Antibody Fv variants against 5-carboxymethyl-2-hydroxymuconate isomerase

The target was 5-carboxymethyl-2-hydroxymuconate isomerase from Streptomycetaceae.

Target sequence: MPHLTVEYSANTAGSFDPRSLAEDLHQAVVTIAGGRAGGCKTRFVRQDEVYIADGSPHYAMVHLEIALLSGRTAETKRALSAAAIDLLRRHVAPMPRFEVQCSVDIRDLDGDAYARHDEPRTEQ

Starting Fv: VH: QVQLVQSGAEVKKPGASVKVSCKGSGYTSLVFLIHWVRQAPGQRLEWIGEIFFLIGAPKYNQKFKGRVTLTVDISASTAYMELSSLRSEDTAVYYCARVRFNIAKDTLEVIWGQGTLVTVSS VL: DVVMTQSPLSLPVTPGEPASISCRSSQSLDDGFGYDNLNWYLQKPGQSPQLLIYGASNRASGVPDRFSGSGSGTDFTLKISRVEAEDVGVYYCMQTLEVPHTFGQGTKVEIK

In silico complex, binder last:
């Protein structure tokens, strides 16, 4: 079950729409890596204190981690990271006063130790 | 209401090239695959390749290596397949198909273009 | 390349009767996560192909419940519980695990 975490520096807040980005990221995971769509979960984490390179205040960052059940090929993971980085680039509005550093990391979840339980919705 | 409209039929001589377009309408996201498939008269379907529309990253059937180029033009919502060094055995109907998993409906969606007949004759 | 073998290649049917089409792959289509990368398509006369079944057993949207897919690994079956006149055409299985993706020979279903 894919877990996505978007960590971003506070100076990028408001430069992208989290809902729109998550929708595109979930589609990319399913399209490229397969699996069941209903299991994708994306969280957005704002980082108020960051130090990037030499600490200059015009650095900014957006870092996406995608955790997948193990067993995908390196080729599949490279394709996913390429699509995901392009999605970050398209969603983050231009910020000419900043150098915005975007990155994507794909990591494996241990399928033998992964557990989940869904509680169904019973009321509107 | 995604629809794919392909360019019209082509008649080519051996050694020429053909470029088939596949224009989409109704796209709400750029995250999908375009597959290219051909069917020679009376023959089975044959997969040519696919391209991830968002980043223009193709995969090819090695049978066509060096002769097929897949590209996208995002601003025109159009995918292209170019086949070079045409031979008589390349005479076929060429299809594009958009492949996307619909998360909300929990189903795979495959939308086909109408097909483009390419005739290669001397 | 993964070789896909269908049988029968020609299947004359009487409307209202069941039909069954077999598809065998030269290697397992299981992706290691319990998903079989096997799709079924119908190409009606003069039309583009249309998706019927994906992942061996999942019906595509709008496909009637008289169509069902089963099997795993290397052996797959498409069943039509009661054939209707609109079901005529050529049925193809397709594997999507390995590049190049490959199709079976097709099974021509026609009313006798």
């Amino acid at each position: 079950m894919p877990h996505l975490t978007v960590e971003y520096s506070a100076n990028t807040a408001g430069s992208f729409d989290p809902r729109s980005l998550a929708e595109d990221l979930h589609q990319a995971v399913v399209t490229i890596a397969g699996g069941r769509a209903g299991g994708c979960k994306t969280r957005f984490v704002r980082q108020d204190e960051v130090y990037i390179a030499d600490g200059s205040p015009h650095y900014a960052m957006v870092h996406l981690e995608i955790a997948l059940l193990s067993g995908r090929t390196a080729e599949t993971k490279r394709a996913l990271s390429a699509a995901a980085i392009d999605l970050l680039r398209r969603h983050v509005a231009p910020m000419p006063r900043f150098e915005v550093q975007c990155s994507v990391d794909i990591r494996d979840l241990d399928g033998d130790a992964y557990a989940r339980h869904d509680e169904p919705r019973t009321e509107q | 209401q995604v629809q794919l409209v392909q360019s019209g039929a082509e008649v080519k001589k051996p050694g020429a090239s053909v470029k088939v377009s596949c224009k989409g309408s109704g796209y709400t996201s750029l995250v999908f695959l375009i597959h290219w498939v051909r069917q020679a008269p009376g023959q089975r379907l044959e997969w040519i390749g696919e391209i991830f529309f968002l980043i223009g990253a193709p995969k090819y059937n090695q049978k066509f290596k060096g002769r097929v180029t897949l590209t996208v033009d995002i601003s025109a919502s159009t995918a292209y397949m170019e086949l070079s060094s045409l031979r008589s055995e390349d005479t076929a109907v060429y299809y594009c198909a958009r492949v996307r998993f619909n998360i909300a409906k929990d189903t795979l969606e495959v939308i086909w273009g109408q097909g483009t007949l390419v005739t290669v004759s001397s | 390349d993964v070789v896909m073998t269908q049988s029968p290649l020609s299947l004359p049917v009487t409307p209202g009767e069941p039909a069954s089409i077999s598809c065998r792959s030269s290697q397992s289509l299981d992706d290691g996560f319990g998903y079989d990368n096997l799709n079924w398509y119908l190409q009606k006369p003069g039309q583009s192909p249309q998706l019927l079944i994906y992942g061996a057993s999942n019906r595509a949207s709008g496909v009637p419940d008289r169509f069902s897919g089963s099997g795993s690994g290397t052996d797959f079956t498409l069943k039509i519980s009661r054939v209707e006149a609109e079901d005529v055409g050529v049925y193809y299985c397709m594997q999507t695990l390995e590049v190049p993706h490959t199709f079976g020979q097709g099974t021509k279903v026609e009313i006798k």

Every structure and every effect on binding reported here came from computation, and none was measured in an experiment.

The first trial changed VH phenylalanine 52 to valine in CDR-H2 (residues are numbered sequentially along each chain). Phe52 had rested against target Thr31, Ile32 and Ala83. The variant ranked better than the start and became the template, the running best on which further changes were made. Val52 kept only Ile32, while nearby VH Ile55 exchanged target Asp86 for Ala79. The smaller side chain may have let the loop settle differently against the target's helices.

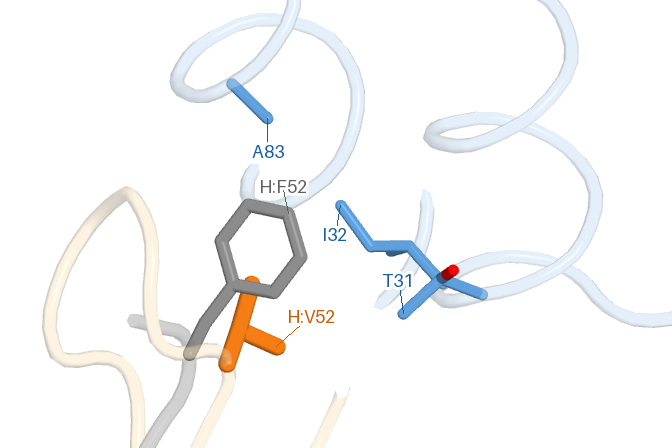
VH phenylalanine 52 to valine, with the old side chain in gray, the new one in orange, and target Thr31, Ile32 and Ala83 in blue. Dashes in these pictures mark polar contacts in a single prediction; the discussion ignores those that don't recur across predictions.

Next came VH arginine 100 to histidine in CDR-H3, where the template's arginine only grazed target Gln27. Predicted binding was essentially unchanged, and the template stayed. His100 lay against Gln27 and formed a hydrogen bond with it. Such a bond may do little more than replace those that both groups would otherwise make with water.

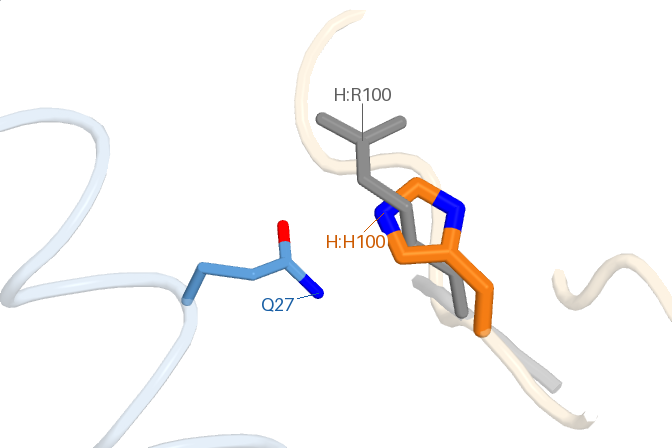
VH arginine 100 to histidine, beside target Gln27.

In CDR-L1, the third trial changed VL phenylalanine 33 to leucine. The ring had been in contact with target Leu69. The two designs ranked about level, so Phe33 was retained. Leu33 merely brushed target Arg36 and Leu69, and VH Arg100 gained a hydrogen bond to target Gln27. Either the ring contributed little in this template or the new bond offset its loss.

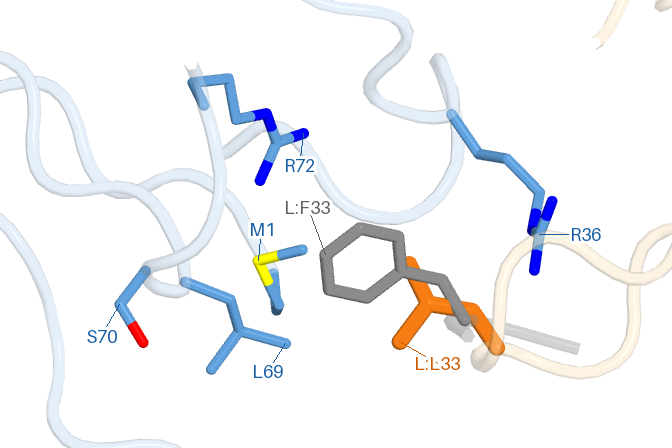
VL phenylalanine 33 to leucine, with target Arg36, Leu69, Ser70 and Arg72.

The fourth trial took VH leucine 54 to phenylalanine in CDR-H2. Leu54 had lain along a target helix, touching Ala83, Leu87 and Arg90. The change was predicted to impair binding and was dropped. Phe54 kept Ala83 and Leu87 and reached Asp86, but lost Arg90. A flat, rigid ring probably matched this surface less well than the branched leucine.

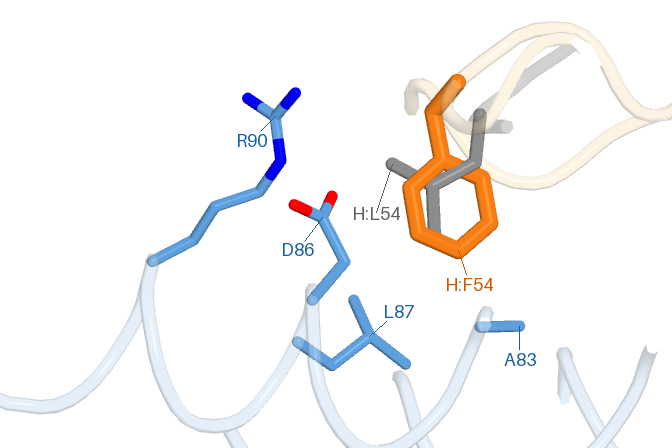
VH leucine 54 to phenylalanine, with target Ala83, Asp86, Leu87 and Arg90.

VH isoleucine 103 to phenylalanine followed, at a CDR-H3 position that touched target His26, Gln27 and Ala37. This change was expected to help, and it joined Val52 in the template. Phe103 held those contacts and took over target Val30 from VH Phe101, while VH Arg100 settled against Gln27. The broader ring plausibly covered more of the nonpolar surface offered by Val30 and Ala37.

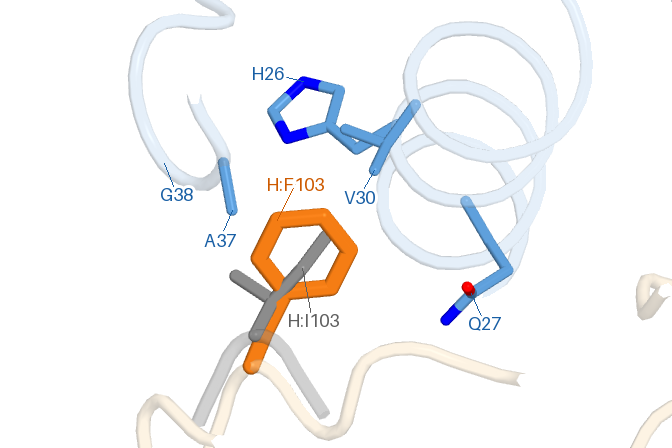
VH isoleucine 103 to phenylalanine, with target His26, Gln27, Val30 and Ala37.

The sixth trial changed VH phenylalanine 103 to leucine, replacing the ring that spanned target His26, Gln27, Val30 and Ala37. It ranked worse, and Phe103 stayed. Leu103 no longer reached Ala37, although VH Phe101 regained Val30. Hydrophobic character alone seemed insufficient here without the ring's reach and shape.

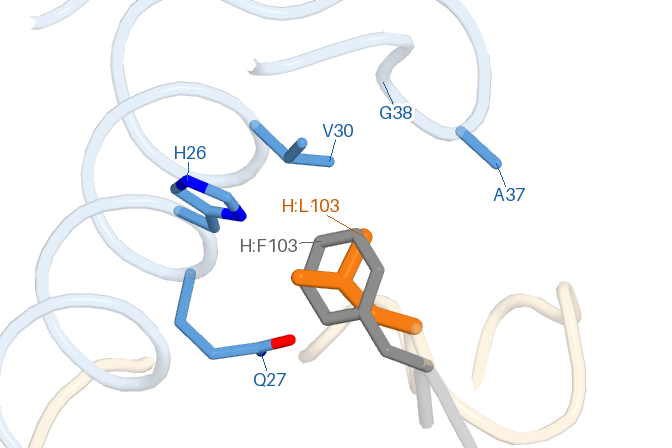
VH phenylalanine 103 to leucine, with target His26, Gln27, Val30 and Ala37.

The seventh trial, VH phenylalanine 103 to proline, began from the same ring contacts. It was predicted to impair binding severely and was set aside. Pro103 touched only target Glu23 and Gln27. VH Phe101 regained target Val30 but lost its backbone hydrogen bond to Gln27, which bonded instead to VH Ser29 and Arg100. Proline restricts the backbone, so it may have distorted the loop as well as giving up most of the packing.

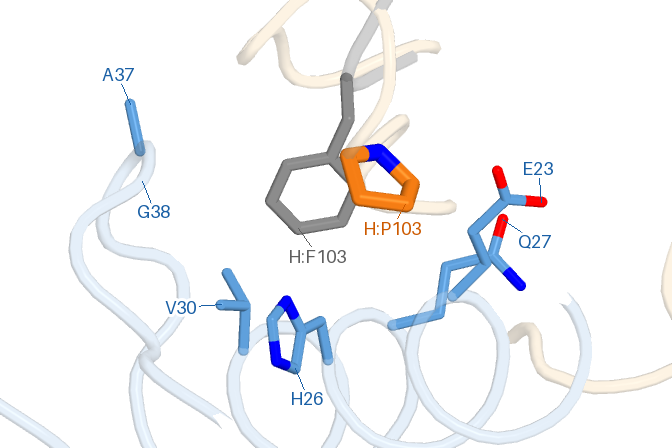
VH phenylalanine 103 to proline, with target Glu23, His26, Gln27, Val30 and Ala37.

Back in CDR-H2, the next change was VH leucine 54 to glycine. In the current template, Leu54 met target Ala83, Asp86, Leu87 and Arg90. The variant ranked far worse and was not kept. Gly54 offered only a backbone hydrogen bond to Arg90. VH Ile55 lost target Ala79 and Ala82, VH Val52 shifted from target Ile32 to Thr31, and VL Phe33 picked up target Gly71. Removing the side chain probably both uncovered the helix and loosened the loop.

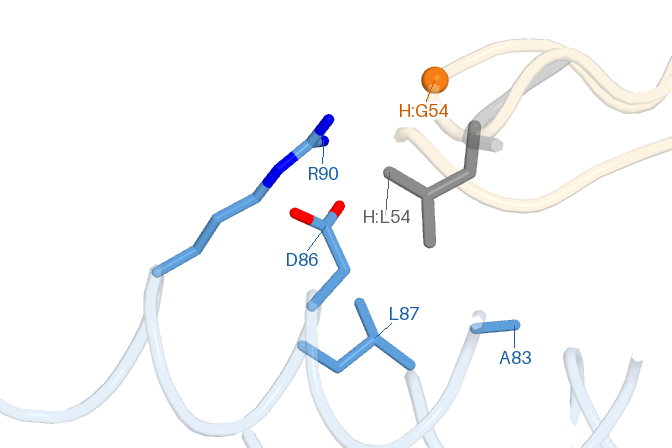
VH leucine 54 to glycine, with target Ala83, Asp86, Leu87 and Arg90.

The ninth trial changed VH phenylalanine 103 to threonine, again where the ring met target His26, Gln27, Val30 and Ala37. This was expected to hurt, so the template stood. Thr103 lost Val30 but kept the rest and formed a hydrogen bond with Gln27. VH Phe101 gained Val30 and a backbone hydrogen bond to target Thr31, and VH Lys59 reached target Glu75. These additions apparently could not make up for the surface buried by the ring.

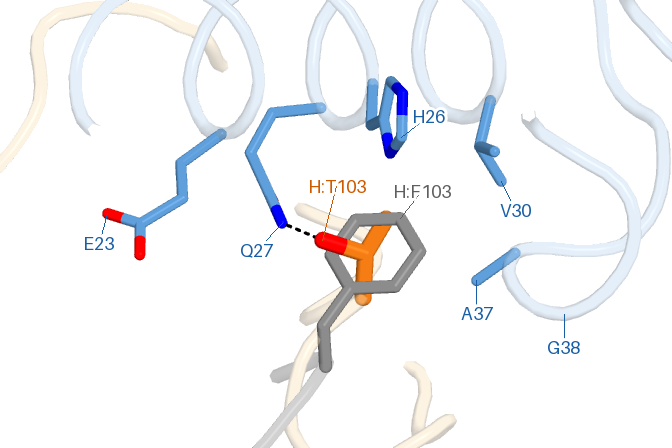
VH phenylalanine 103 to threonine, with target His26, Gln27, Val30 and Ala37.

In CDR-H1, VH leucine 33 to alanine shortened a side chain that leaned on target Thr31. The change was predicted to make little difference, and Leu33 remained. Ala33 scarcely reached Thr31, while VH Val31 gained contact with target Asp24. The leucine's contact was probably a minor part of the interface.

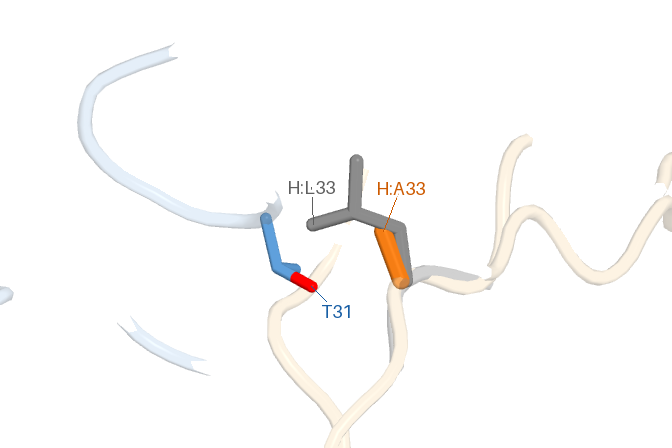
VH leucine 33 to alanine, beside target Thr31.

The eleventh trial changed VL tyrosine 35 to asparagine in CDR-L1, where the tyrosine made only glancing contact with target Arg36. It was predicted to improve binding and was carried into the template. Asn35 itself just skimmed target Gly34, but contacts appeared elsewhere: VH Val31 with target Asp24, VH Lys59 with target Glu75, and VH Phe101 with target Val30. The local contacts did not explain the gain. Removing a bulky, little-used ring may have let VH sit closer.

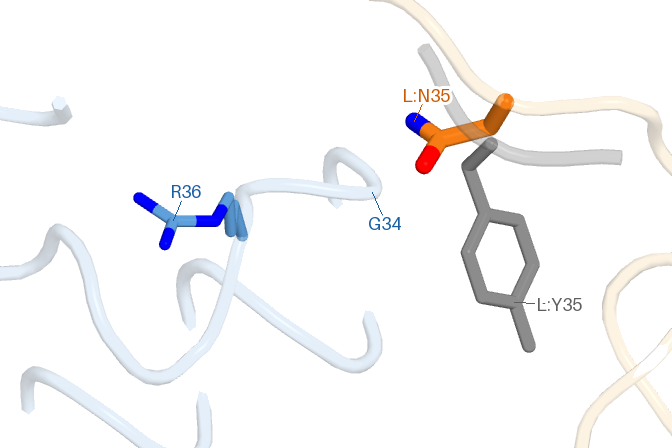
VL tyrosine 35 to asparagine, with target Gly34 and Arg36.

VH leucine 54 to tryptophan was tried next, with the leucine still resting on target Ala83, Asp86, Leu87 and Arg90. The change was expected to hurt greatly and was discarded. Trp54 touched target Ala28, Ile32, Ala83, Asp86 and Leu87. It formed a hydrogen bond to the backbone of Ala83, and its own backbone bonded to Arg90. However, VH Val31, Ile55 and Lys59 lost target Leu87, Ala79 and Glu75, respectively. The large indole likely displaced its neighbors, which, with the glycine and phenylalanine results, suggested a site sized for leucine.

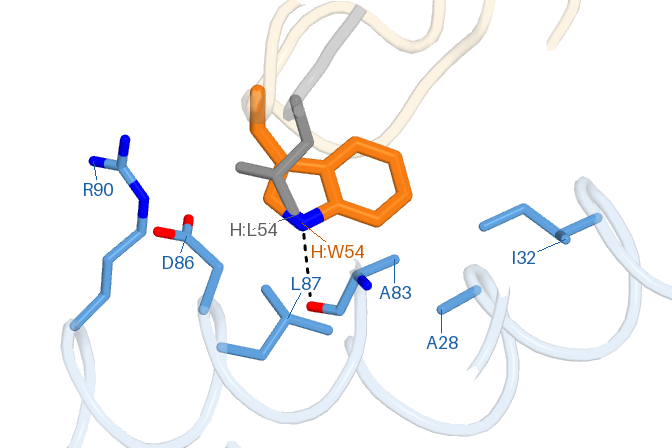
VH leucine 54 to tryptophan, with target Ala28, Ile32, Ala83, Asp86, Leu87 and Arg90.

The thirteenth trial changed VH phenylalanine 101 to leucine in CDR-H3. Phe101 had covered target Val30 and Ala37, with a backbone hydrogen bond to Gln27. The variant ranked worse, leaving the template as it was. Leu101 preserved the bond and the Val30 contact but lost Ala37. VH Phe103 also lost Val30, VH Lys59 left target Glu75, and VL Phe33 left target Ser70. The ring may have helped position its neighbors besides providing its own packing.

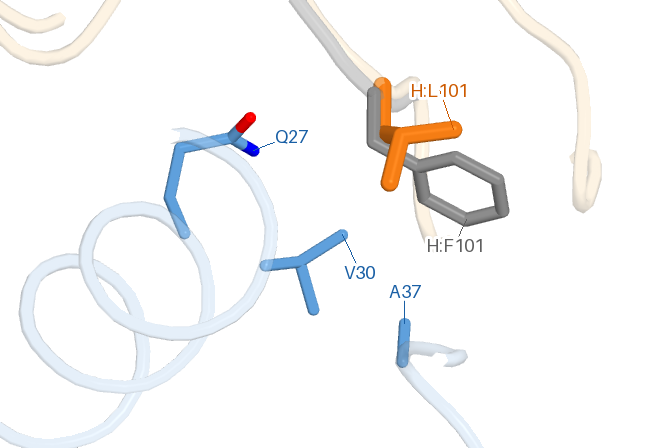
VH phenylalanine 101 to leucine, with target Gln27, Val30 and Ala37.

VH phenylalanine 103 to tryptophan enlarged the ring lying over target His26, Gln27, Val30 and Ala37. It was predicted to impair binding and was not adopted. Trp103 kept only His26 and Ala37. VH Phe101 lost Val30 and VH Lys59 lost target Glu75, although VH Leu30 gained target Arg90. The indole was probably too large to sit as phenylalanine did.

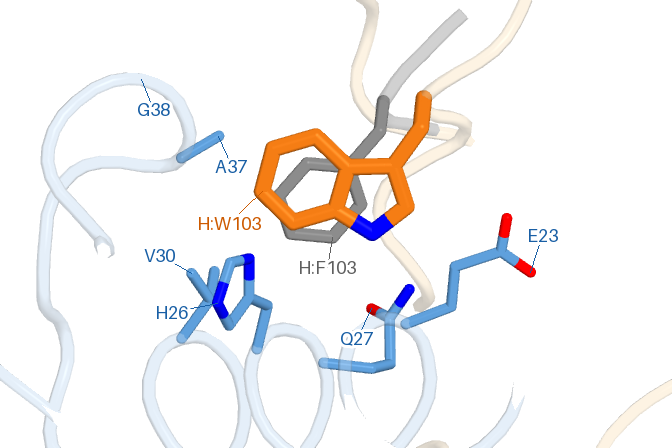
VH phenylalanine 103 to tryptophan, with target His26, Gln27, Val30 and Ala37.

The best design overall combined VH phenylalanine 52 to valine, VH isoleucine 103 to phenylalanine and VL tyrosine 35 to asparagine. It ranked far better than the start, and its interface was predicted with confidence.

Final Fv: VH: QVQLVQSGAEVKKPGASVKVSCKGSGYTSLVFLIHWVRQAPGQRLEWIGEIVFLIGAPKYNQKFKGRVTLTVDISASTAYMELSSLRSEDTAVYYCARVRFNFAKDTLEVIWGQGTLVTVSS VL: DVVMTQSPLSLPVTPGEPASISCRSSQSLDDGFGNDNLNWYLQKPGQSPQLLIYGASNRASGVPDRFSGSGSGTDFTLKISRVEAEDVGVYYCMQTLEVPHTFGQGTKVEIK

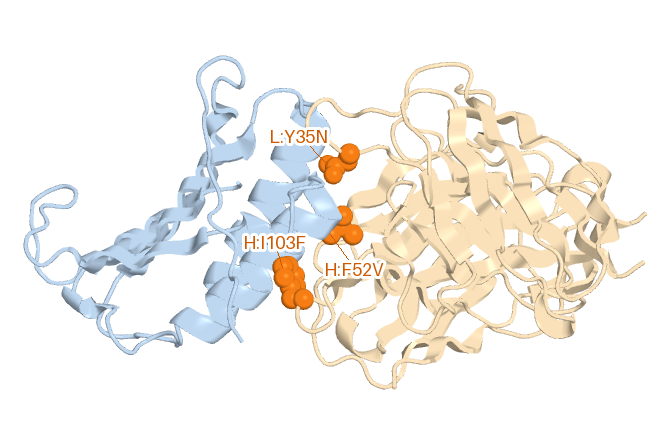
The whole final complex, with the target in pale blue, the Fv in pale orange, and the side chains that differ from the start as orange spheres.

Against this target, the predictions favored hydrophobic side chains closely sized to two helical patches. Over target His26, Gln27, Val30 and Ala37, they preferred phenylalanine at both VH 101 and VH 103, with the backbone of Phe101 bonded to Gln27. Along the target helix from Ala79 to Arg90, they preferred leucine at VH 54, beside Ile55, which was never varied. Smaller residues were favored at VH 52 (valine) and VL 35 (asparagine), while VH 33, VH 100 and VL 33 each tolerated the one change tried.

The predictions argued most strongly against glycine or tryptophan at VH 54 and proline at VH 103. They also disfavored phenylalanine at VH 54 and every other replacement tried for the two CDR-H3 rings. Added hydrogen bonds did not rescue variants that gave up well-fitted packing.